A binder for this site on a bacterial type II toxin-antitoxin system RelE/ParE family toxin has a mixed surface to satisfy. Helices expose oily side chains beside acidic ones, and a short loop offers a glycine and an aspartate. Covering nonpolar atoms is generally favorable, but taking water away from a charge is costly unless a partner replaces it.

The target sequence is: MKYKILRTDKAEEQLREIIFYIADDSGDIDIALGYLDKIETAINRLQEFPESGSVPRYSILKKQGYRVVIVERHLVFYKINEADKLVIIYAIVDGRREYRNLI

The starting antibody Fv is: VH: QVQLQQSGPELVRPGVSVKISCKGSGHISKRELTHWVRQSHVKSLEWIGVIEAHYRYMNYNQRFKGKATMTVDKSSSTAYLELARLTSEDSAIYYCSRRRRHDGVPFAYWGQGTTLTVSS VL: DIMLTQSPLSLPVSLGDQASISCRSSQGLLNSDGNNNLEWYLQKPGQSPKLLIYKASNLYSGVPDRFSGSGSGTDFILKISRVEAEDLGVYYCFQSLGLQPTFGGGTKLEIK

Here is the predicted structure of the unmutated complex.
């Protein structure tokens, strides 16, 4: 039983921005790629465990059907489409920022 | 085994551009970095830059900005290095290397090198 | 740029000797993951460089255990316990900390 993972163009762009930021901040592309692996591992786990994410902190996001996976300081927002056995990644954002307008 | 095949030697006049290719025998992994390095008698080994094909991360040695342009074609598993406005100082052997970095254990393999001679 | 200074520039040896090659960095190479981002390469005549040591002290797969790397901070050493003919060539250190990786100038290991 496996769900297919889809990622929106917005989520892909946000992930690329995170990689570039970490490479700049750390001065080491390998730290950034290592962090990418942590995020992708957490996302790929949703193929078998699509309901393993947490409830979002903000009730508006909960009402919209979002779930969240936390990877260190980043939040991965997703929804489950049970009919099509899909997990759709909508946003990957820094949890310390005001992120509601980034989703 | 993964092998990198580079394009053949180039003999060119000053002022032109050249494009060197580096073809792998399999798919480019999401975590593999392609590095370009040159080796001359004067400066020995110099790092030119790195490109990551999936997210299109690129980082150039400052001394090669404006000189070198890296691209990659994922469908053919081929990386390219274009060198512009060539001078005799650009005469060197140019290597590509693919390295895996995400788990902390490097996987390093090198192309055979491409000799570039810029006539004086 | 982080400068890597290798010494000696040339190291004449007899087969069976011990050899030590130094690489000094202009600044520390310790990464935030706790590893020193320093590698050692051997380039034999007419060949591409080949990786020997990564993260200052880790032996790359297939490299003989007569090779060892040590050091931290700014000072790093490659040792060969018993030099064999296949070990002759030019040794380079390489740092990959930060956005501008650099090579050392090389140390030629050659027969006396």
């Amino acid at each position: 039983m496996k769900y297919k993972i889809l990622r929106t163009d917005k989520a892909e762009e946000q992930l690329r921005e995170i990689i570039f930021y970490i490479a700049d901040d750390s001065g080491d592309i390998d730290i950034a790629l290592g962090y990418l692996d942590k995020i992708e591992t957490a996302i790929n786990r949703l193929q078998e465990f699509p309901e393993s994410g947490s409830v979002p902190r903000y009730s508006i996001l909960k009402k919209q059907g979002y779930r969240v996976v936390i990877v260190e300081r980043h939040l991965v927002f997703y929804k489950i489409n049970e009919a099509d056995k899909l997990v759709i990644i909508y946003a990957i954002v820094d949890g310390r920022r005001e992120y509601r307008n980034l989703i | 085994q993964v092998q990198l095949q580079q394009s053949g030697p180039e003999l060119v006049r000053p002022g032109v551009s050249v494009k060197i290719s580096c073809k792998g025998s399999g798919h480019i992994s999401k975590r593999e970095l392609t590095h370009w390095v040159r080796q001359s008698h004067v400066k020995s080994l110099e790092w030119i830059g790195v490109i990551e094909a999936h997210y299109r991360y690129m980082n150039y040695n400052q001394r090669f900005k404006g000189k070198a342009t890296m691209t990659v074609d994922k469908s053919s598993s081929t990386a390219y290095l274009e060198l512009a406005r060539l001078t005799s100082e650009d005469s060197a052997i140019y290597y590509c290397s693919r390295r895996r970095r995400h788990d902390g254990v490097p996987f390093a393999y090198w192309g055979q090198g491409t000799t570039l001679t810029v006539s004086s | 740029d982080i400068m890597l200074t290798q010494s000696p520039l040339s190291l004449p040896v007899s087969l069976g000797d011990q050899a030590s090659i130094s690489c000094r960095s202009s600044q520390g190479l310790l990464n935030s993951d706790g590893n020193n981002n320093l590698e050692w390469y051997l380039q034999k005549p007419g060949q591409s460089p080949k990786l020997l040591i990564y993260k200052a002290s880790n032996l790359y797969s297939g490299v003989p255990d007569r090779f060892s790397g040590s050091g931290s901070g700014t000072d790093f050493i490659l040792k060969i316990s018993r030099v064999e003919a296949e070990d002759l060539g030019v040794y380079y250190c390489f740092q990959s900390l930060g956005l501008q990786p650099t090579f050392g100038g090389g140390t030629k290991l050659e027969i006396k």

Numbering is sequential along each chain. All structures and binding effects here come from computation rather than measurement. Each round makes replacements in the best design so far, called the baseline.

Problem 1. For binding, is heavy-chain leucine 33 to tyrosine with heavy-chain arginine 101 to asparagine an upgrade or a downgrade?

Solution. A large predicted downgrade. In the baseline, heavy-chain Leu33 rests against target Leu33, and heavy-chain Arg101 against target Asp30. The variant cannot be placed reliably. Tyrosine may crowd the leucine contact, but either replacement could be responsible.

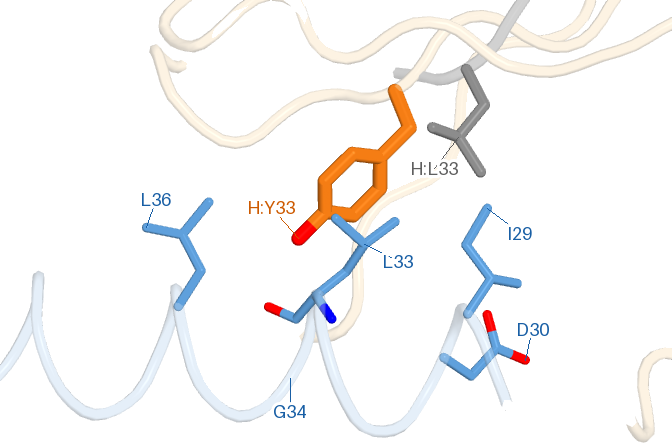
Heavy-chain leucine 33 to tyrosine near target Ile29 and Leu33, with the old side chain gray, the new orange and target residues blue. The close-ups each come from a single predicted structure, whose polar contacts are dashed; the text follows the consensus of the predictions, so the two can differ.

Problem 2. Does heavy-chain tyrosine 55 to asparagine strengthen the binder's hold?

Solution. No, predicted binding gets weaker. The tyrosine lies against target Leu15, Arg16 and Leu36 and hydrogen-bonds to target Glu40. No dependable pose emerges for asparagine, which is probably too small and polar to do both jobs.

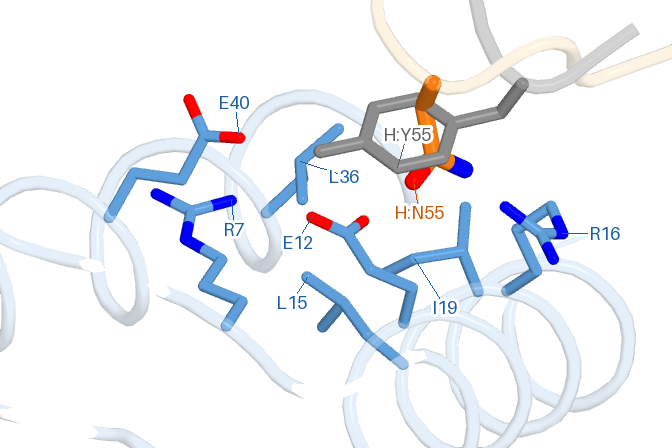
Heavy-chain tyrosine 55 to asparagine, with target Leu15, Arg16, Leu36 and Glu40.

Problem 3. How does heavy-chain lysine 30 to asparagine with light-chain asparagine 31 to glutamine affect this binder?

Solution. It probably underperforms the baseline. The lysine sits near the like charge of target Arg7, while light-chain Asn31 hydrogen-bonds to target Asp28. Glutamine's extra length might spoil that bond, although the variant's placement is uncertain and neither replacement is tested alone.

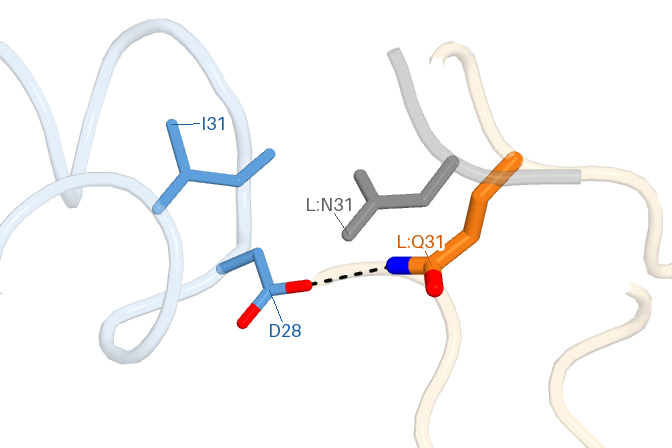
Light-chain asparagine 31 to glutamine, with target Asp28 and Ile31.

Problem 4. How does heavy-chain tyrosine 55 to tryptophan with heavy-chain tyrosine 57 to arginine stack up against the baseline?

Solution. Far behind it in predicted binding, with no trustworthy pose. Heavy-chain Tyr57 covers target Phe20, Ala23 and Ile29, an oily patch unlikely to welcome arginine. Tryptophan, meanwhile, lacks the hydroxyl with which heavy-chain Tyr55 can bond to target Glu40. Both may contribute.

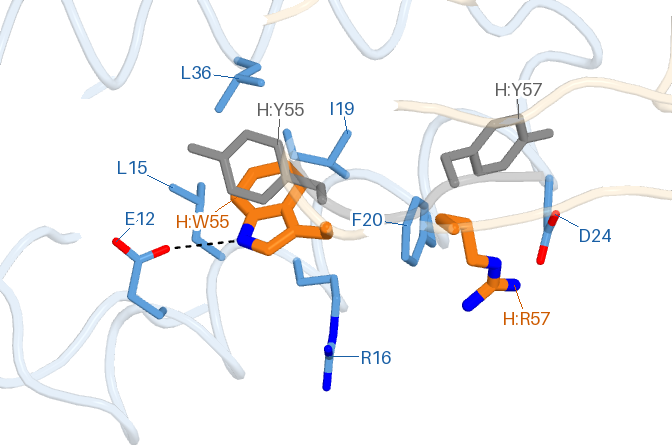
Heavy-chain tyrosine 55 to tryptophan and tyrosine 57 to arginine, with target Arg16, Ile19 and Phe20.

Problem 5. Is light-chain asparagine 37 to glutamate with light-chain serine 96 to aspartate an upgrade or a downgrade?

Solution. A predicted downgrade. The asparagine hydrogen-bonds to target Asp28, and the serine has no consistent partner. The new geometry is unresolved, but two added negative charges could repel that aspartate.

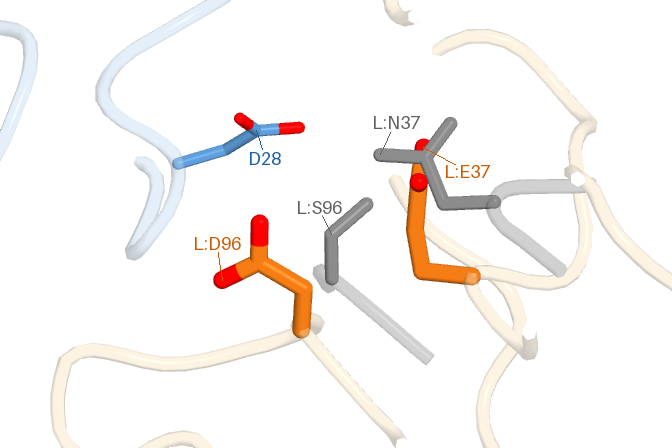
Light-chain asparagine 37 to glutamate and serine 96 to aspartate, with target Asp28.

Problem 6. Does heavy-chain histidine 102 to lysine with light-chain leucine 99 to serine strengthen binding?

Solution. No, predicted binding stays roughly where it was. Lysine gives up the histidine's contact with target Asp37, and serine only grazes target Gly27, where leucine rested. The backbone hydrogen bond between light-chain Gly98 and target Gly27 also disappears. These contacts seem dispensable here, and the baseline stands.

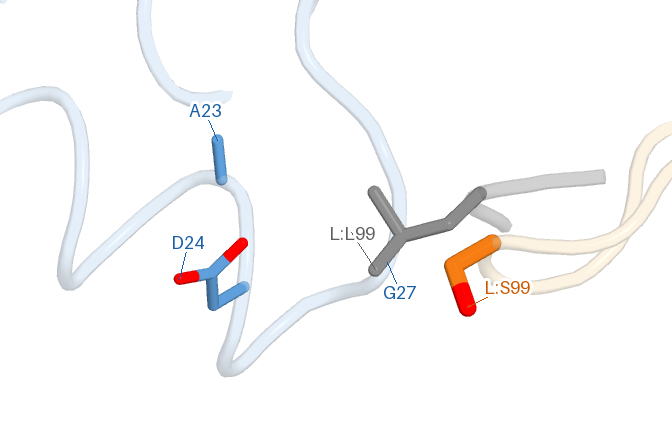
Light-chain leucine 99 to serine, with target Ala23, Asp24 and Gly27.

Problem 7. What effect does heavy-chain arginine 101 to serine with heavy-chain aspartate 103 to glutamate have?

Solution. The variant probably matches the baseline and is not kept. Heavy-chain position 101 trades target Asp30 for target Leu33, while position 103 remains unengaged. Heavy-chain Arg31 also reaches target Leu33, and light-chain Gly98 loses its backbone bond. The gains and losses may cancel.

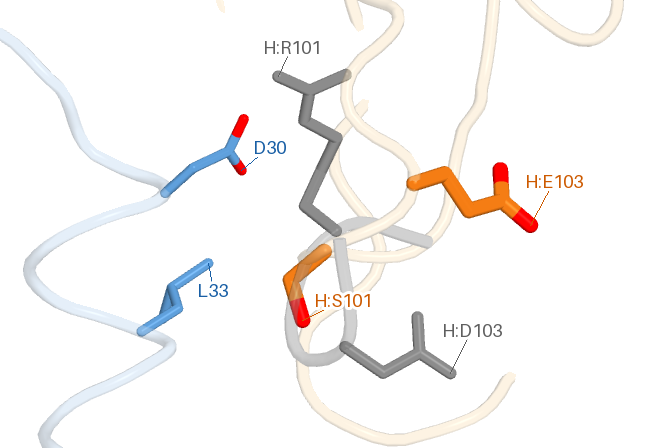
Heavy-chain arginine 101 to serine and aspartate 103 to glutamate, with target Asp30 and Leu33.

Problem 8. How does heavy-chain arginine 31 to valine stack up against the baseline?

Solution. Behind it in predicted binding. Arginine lies along target Leu36 and Asp37 and forms salt bridges with target Asp37 and Glu40. The variant has no reliable pose, but short, neutral valine cannot pair with those acids, which probably explains the loss.

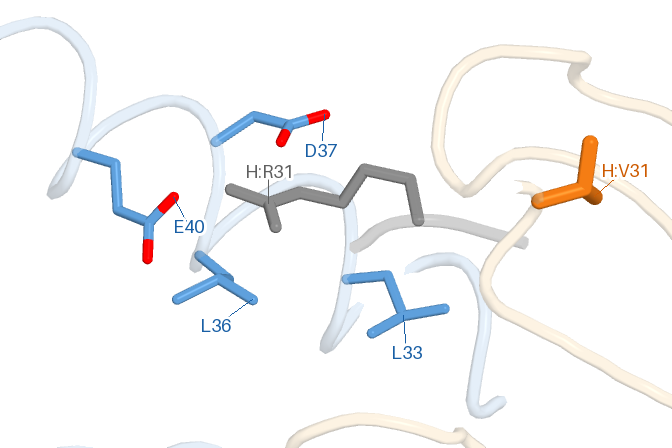
Heavy-chain arginine 31 to valine, laid onto the earlier pose beside target Leu36, Asp37 and Glu40.

Problem 9. Is heavy-chain tyrosine 57 to glutamate with heavy-chain arginine 101 to lysine an upgrade or a downgrade?

Solution. A predicted downgrade, with the placement left uncertain. Lysine preserves the positive charge that sat by target Asp30, whereas glutamate replaces the ring on target Phe20 and Ile29 with a carboxylate. Glutamate is the likelier cause, though this round cannot separate them.

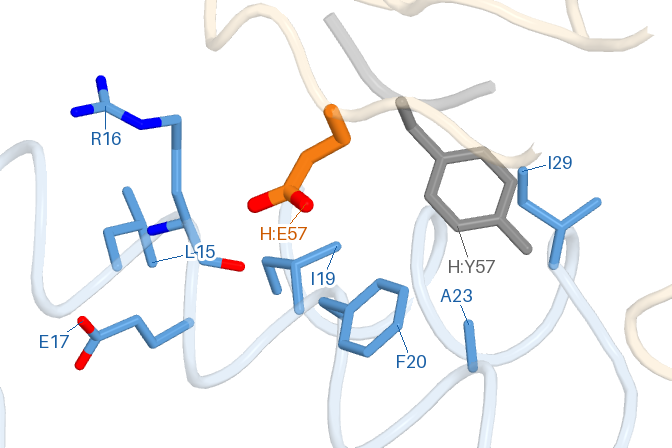
Heavy-chain tyrosine 57 to glutamate, with target Phe20, Ala23 and Ile29.

Problem 10. Does light-chain proline 101 to histidine strengthen the binder's hold?

Solution. Yes, it strengthens predicted binding and joins the baseline. Proline makes no lasting contact, and histidine merely brushes target Gly27. Elsewhere, heavy-chain Arg31 gains contact with target Leu33 and light-chain Asp33 with target Ile31, while light-chain Gly98 loses its backbone bond. The benefit may be indirect, with the loop settling differently once freed of proline.

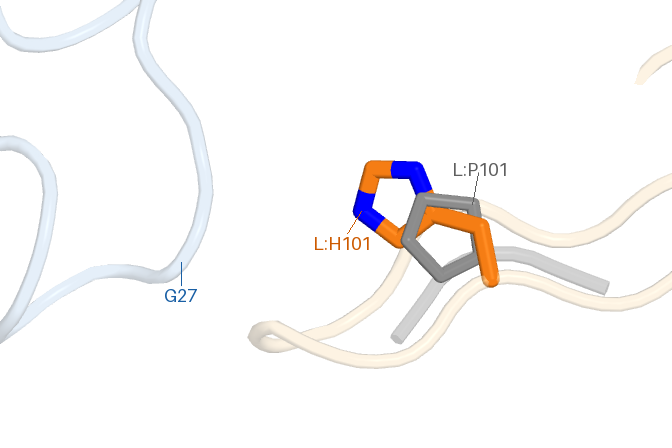
Light-chain proline 101 to histidine near target Gly27, with the old binder laid onto the new pose.

Problem 11. How does heavy-chain methionine 58 to proline with heavy-chain arginine 101 to leucine affect this binder?

Solution. It probably underperforms the baseline by a wide margin. The arginine now forms a salt bridge with target Asp37, which leucine cannot make. The methionine has no regular target contact, but proline could distort the backbone beside heavy-chain Tyr57. Without a dependable pose, both explanations remain open.

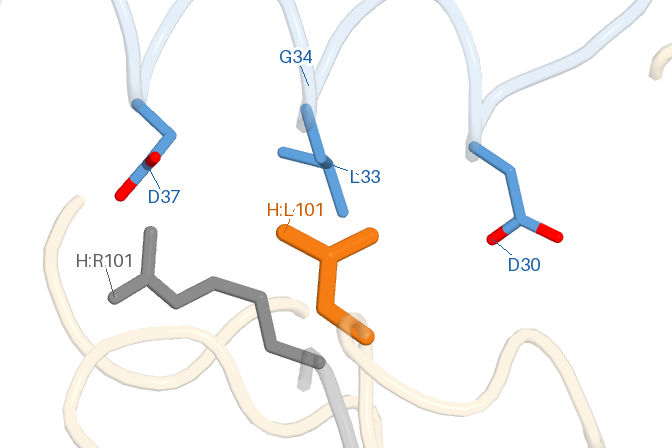
Heavy-chain arginine 101 to leucine, with target Asp30, Leu33 and Asp37.

Problem 12. How does light-chain asparagine 31 to leucine stack up against the baseline?

Solution. Far behind it in predicted binding, and its position on the target is unclear. Leucine is similar in size to asparagine but cannot supply its hydrogen bond to target Asp28. This single replacement suggests that the polar amide matters.

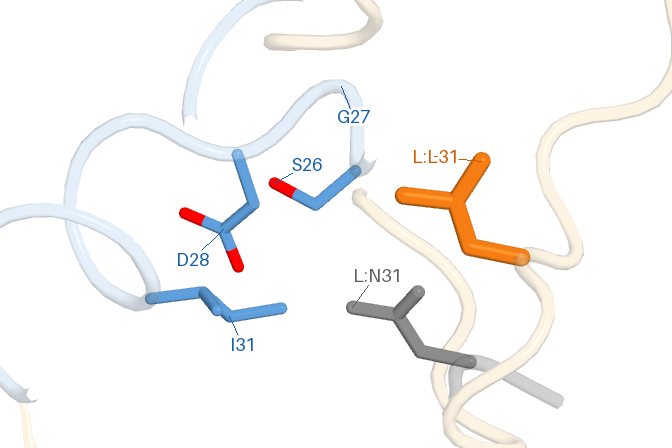
Light-chain asparagine 31 to leucine, with target Gly27, Asp28 and Ile31.

Problem 13. Is heavy-chain glycine 104 to alanine with light-chain serine 32 to threonine an upgrade or a downgrade?

Solution. A large predicted downgrade. Neither glycine nor alanine steadily engages the target, and serine and threonine both just skim target Ile31. Heavy-chain Tyr57 loses packing against target Asp24, as does light-chain Asp33 against target Ile31. These modest changes do not readily explain so large a drop.

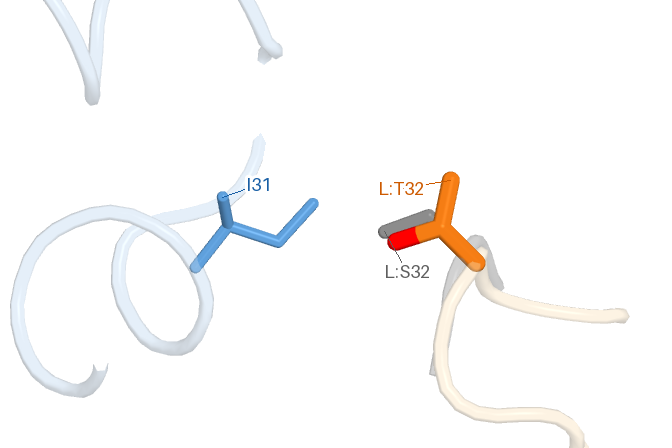
Light-chain serine 32 to threonine near target Ile31, with the old binder laid onto the new pose.

Problem 14. Does heavy-chain lysine 30 to arginine strengthen binding?

Solution. No, computed binding stays about the same, so lysine remains. It has no steady partner in this baseline. Arginine forms a salt bridge with target Glu40 but also approaches target Arg7, so attraction and repulsion may offset each other.

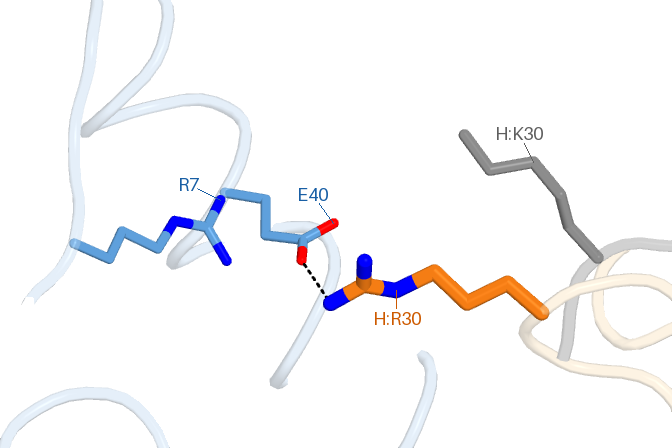
Heavy-chain lysine 30 to arginine, with target Arg7 and Glu40.

Problem 15. What effect does heavy-chain tyrosine 57 to phenylalanine with light-chain leucine 97 to phenylalanine have?

Solution. The variant probably outperforms the baseline by a wide margin, and both replacements are kept. The pose shifts. Heavy-chain Phe57 gives up target Ala23 and the hydrogen bond to target Asp24, and sits on the wholly nonpolar target Ile19, Phe20 and Ile29. Light-chain Phe97 lies against target Gly27, whereas leucine had no stable contact.

Heavy-chain His54 gains a hydrogen bond to target Glu40 and heavy-chain Tyr55 reaches target Ile19, while heavy-chain Arg31 and Leu33 lose some packing. Better seating of the rings may explain the gain, but neither replacement can take sole credit.

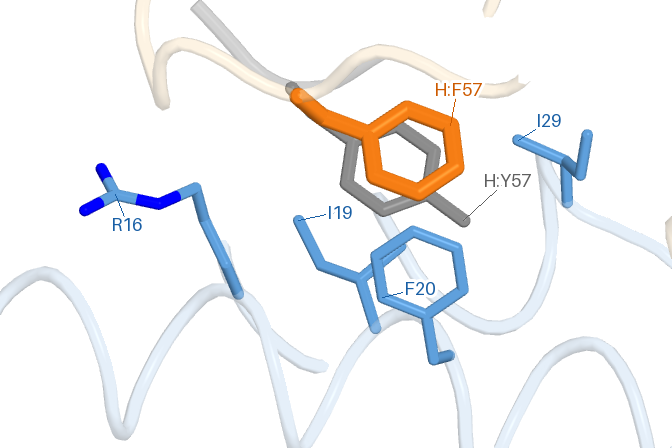
Heavy-chain tyrosine 57 to phenylalanine near target Ile19, Phe20 and Ile29, with the old binder laid onto the new pose.

Problem 16. How does heavy-chain leucine 33 to threonine with heavy-chain glutamate 52 to isoleucine stack up against the baseline?

Solution. Ahead of it in predicted binding, and both carry forward. Isoleucine presses against target Leu33, which glutamate hardly reached, while threonine loosens the old leucine's contact there. Heavy-chain Arg31 gains a salt bridge with target Asp30, though heavy-chain Tyr55 loses hydrogen bonds to target Asp37 and the target Leu36 backbone. The pair plausibly keeps target Leu33 covered while removing an acid from an acidic neighborhood.

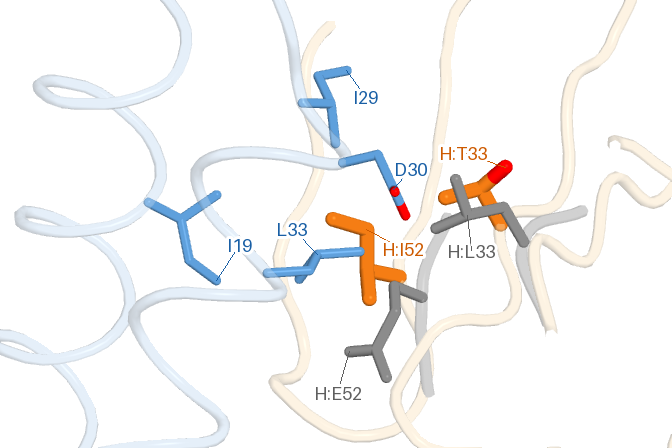
Heavy-chain glutamate 52 to isoleucine and leucine 33 to threonine, with target Ile29, Asp30 and Leu33.

Problem 17. Is light-chain asparagine 37 to leucine an upgrade or a downgrade?

Solution. Neither; it is a predicted sideways move, and asparagine stays. Leucine exchanges a hydrogen bond to the target Gly27 backbone for packing against target Asp28, and light-chain Asn31 loses contact with target Gly27. The new packing may compensate for these losses.

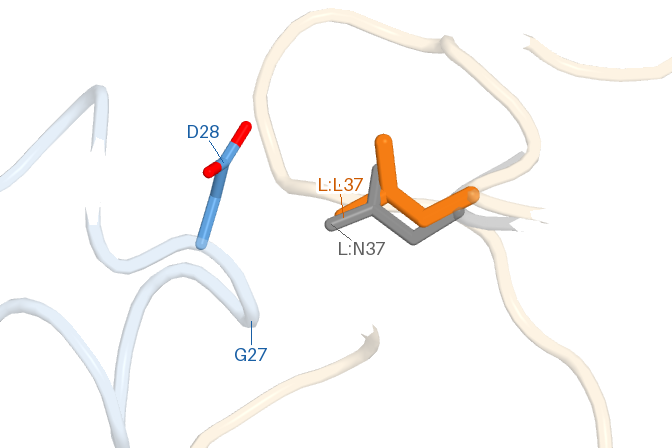
Light-chain asparagine 37 to leucine, with target Gly27 and Asp28.

Problem 18. Does light-chain asparagine 31 to glycine with light-chain aspartate 33 to histidine strengthen the binder's hold?

Solution. No, predicted binding gets weaker. The asparagine nestles against target Gly27, Asp28 and Ile31 and hydrogen-bonds to that aspartate, whereas glycine only grazes target Ser26. Histidine preserves the contact with target Ile31, and light-chain Leu99 loses target Asp24. The missing amide is the likelier cause, consistent with round 12.

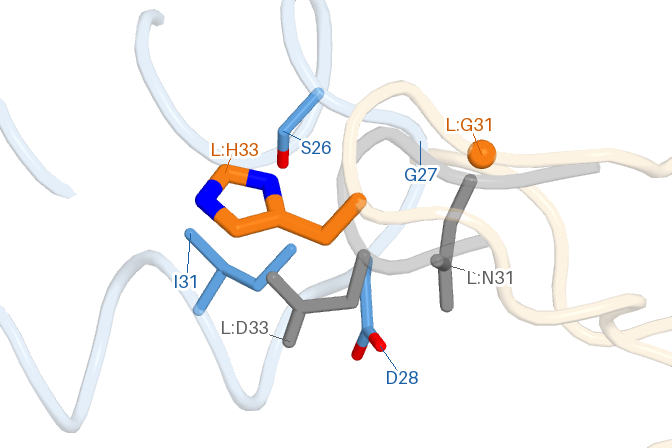
Light-chain asparagine 31 to glycine and aspartate 33 to histidine, with target Ser26, Asp28 and Ile31.

The best design comes from round 16 and is predicted to bind far better than the start. It carries heavy-chain Thr33, Ile52 and Phe57 with light-chain Phe97 and His101, and its interface is modelled with confidence.

Its sequence is: VH: QVQLQQSGPELVRPGVSVKISCKGSGHISKRETTHWVRQSHVKSLEWIGVIIAHYRFMNYNQRFKGKATMTVDKSSSTAYLELARLTSEDSAIYYCSRRRRHDGVPFAYWGQGTTLTVSS VL: DIMLTQSPLSLPVSLGDQASISCRSSQGLLNSDGNNNLEWYLQKPGQSPKLLIYKASNLYSGVPDRFSGSGSGTDFILKISRVEAEDLGVYYCFQSFGLQHTFGGGTKLEIK

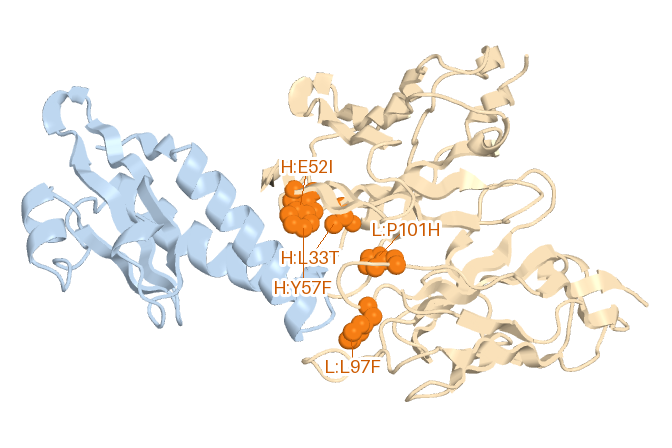
The whole final complex, with the target pale blue, the binder pale orange and side chains that differ from the start as orange spheres.

The predictions favor a binder that covers the target's helices with nonpolar side chains: heavy-chain Phe57 on target Arg16, Ile19 and Phe20, heavy-chain Ile52 on target Leu33, and light-chain Leu99 around target Phe20 and Ile29. The target's acids call for polar or positive partners. Heavy-chain Tyr55 combines ring packing with a hydrogen bond to target Glu40, which heavy-chain Lys30 and His54 also engage, and heavy-chain Arg31 pairs with target Asp30 and Asp37. At the target's loop, the favored arrangement has light-chain Asn31 bonding to target Asp28 and light-chain Phe97 against target Gly27, with histidine preferred to proline at light-chain position 101.

The predictions argue against losing the ring at heavy-chain position 55, the long positive side chain at heavy-chain position 31 or the short amide at light-chain position 31. Less certainly, because the evidence comes from paired replacements, they also disfavor a charge at heavy-chain position 57 and added acids near target Asp28.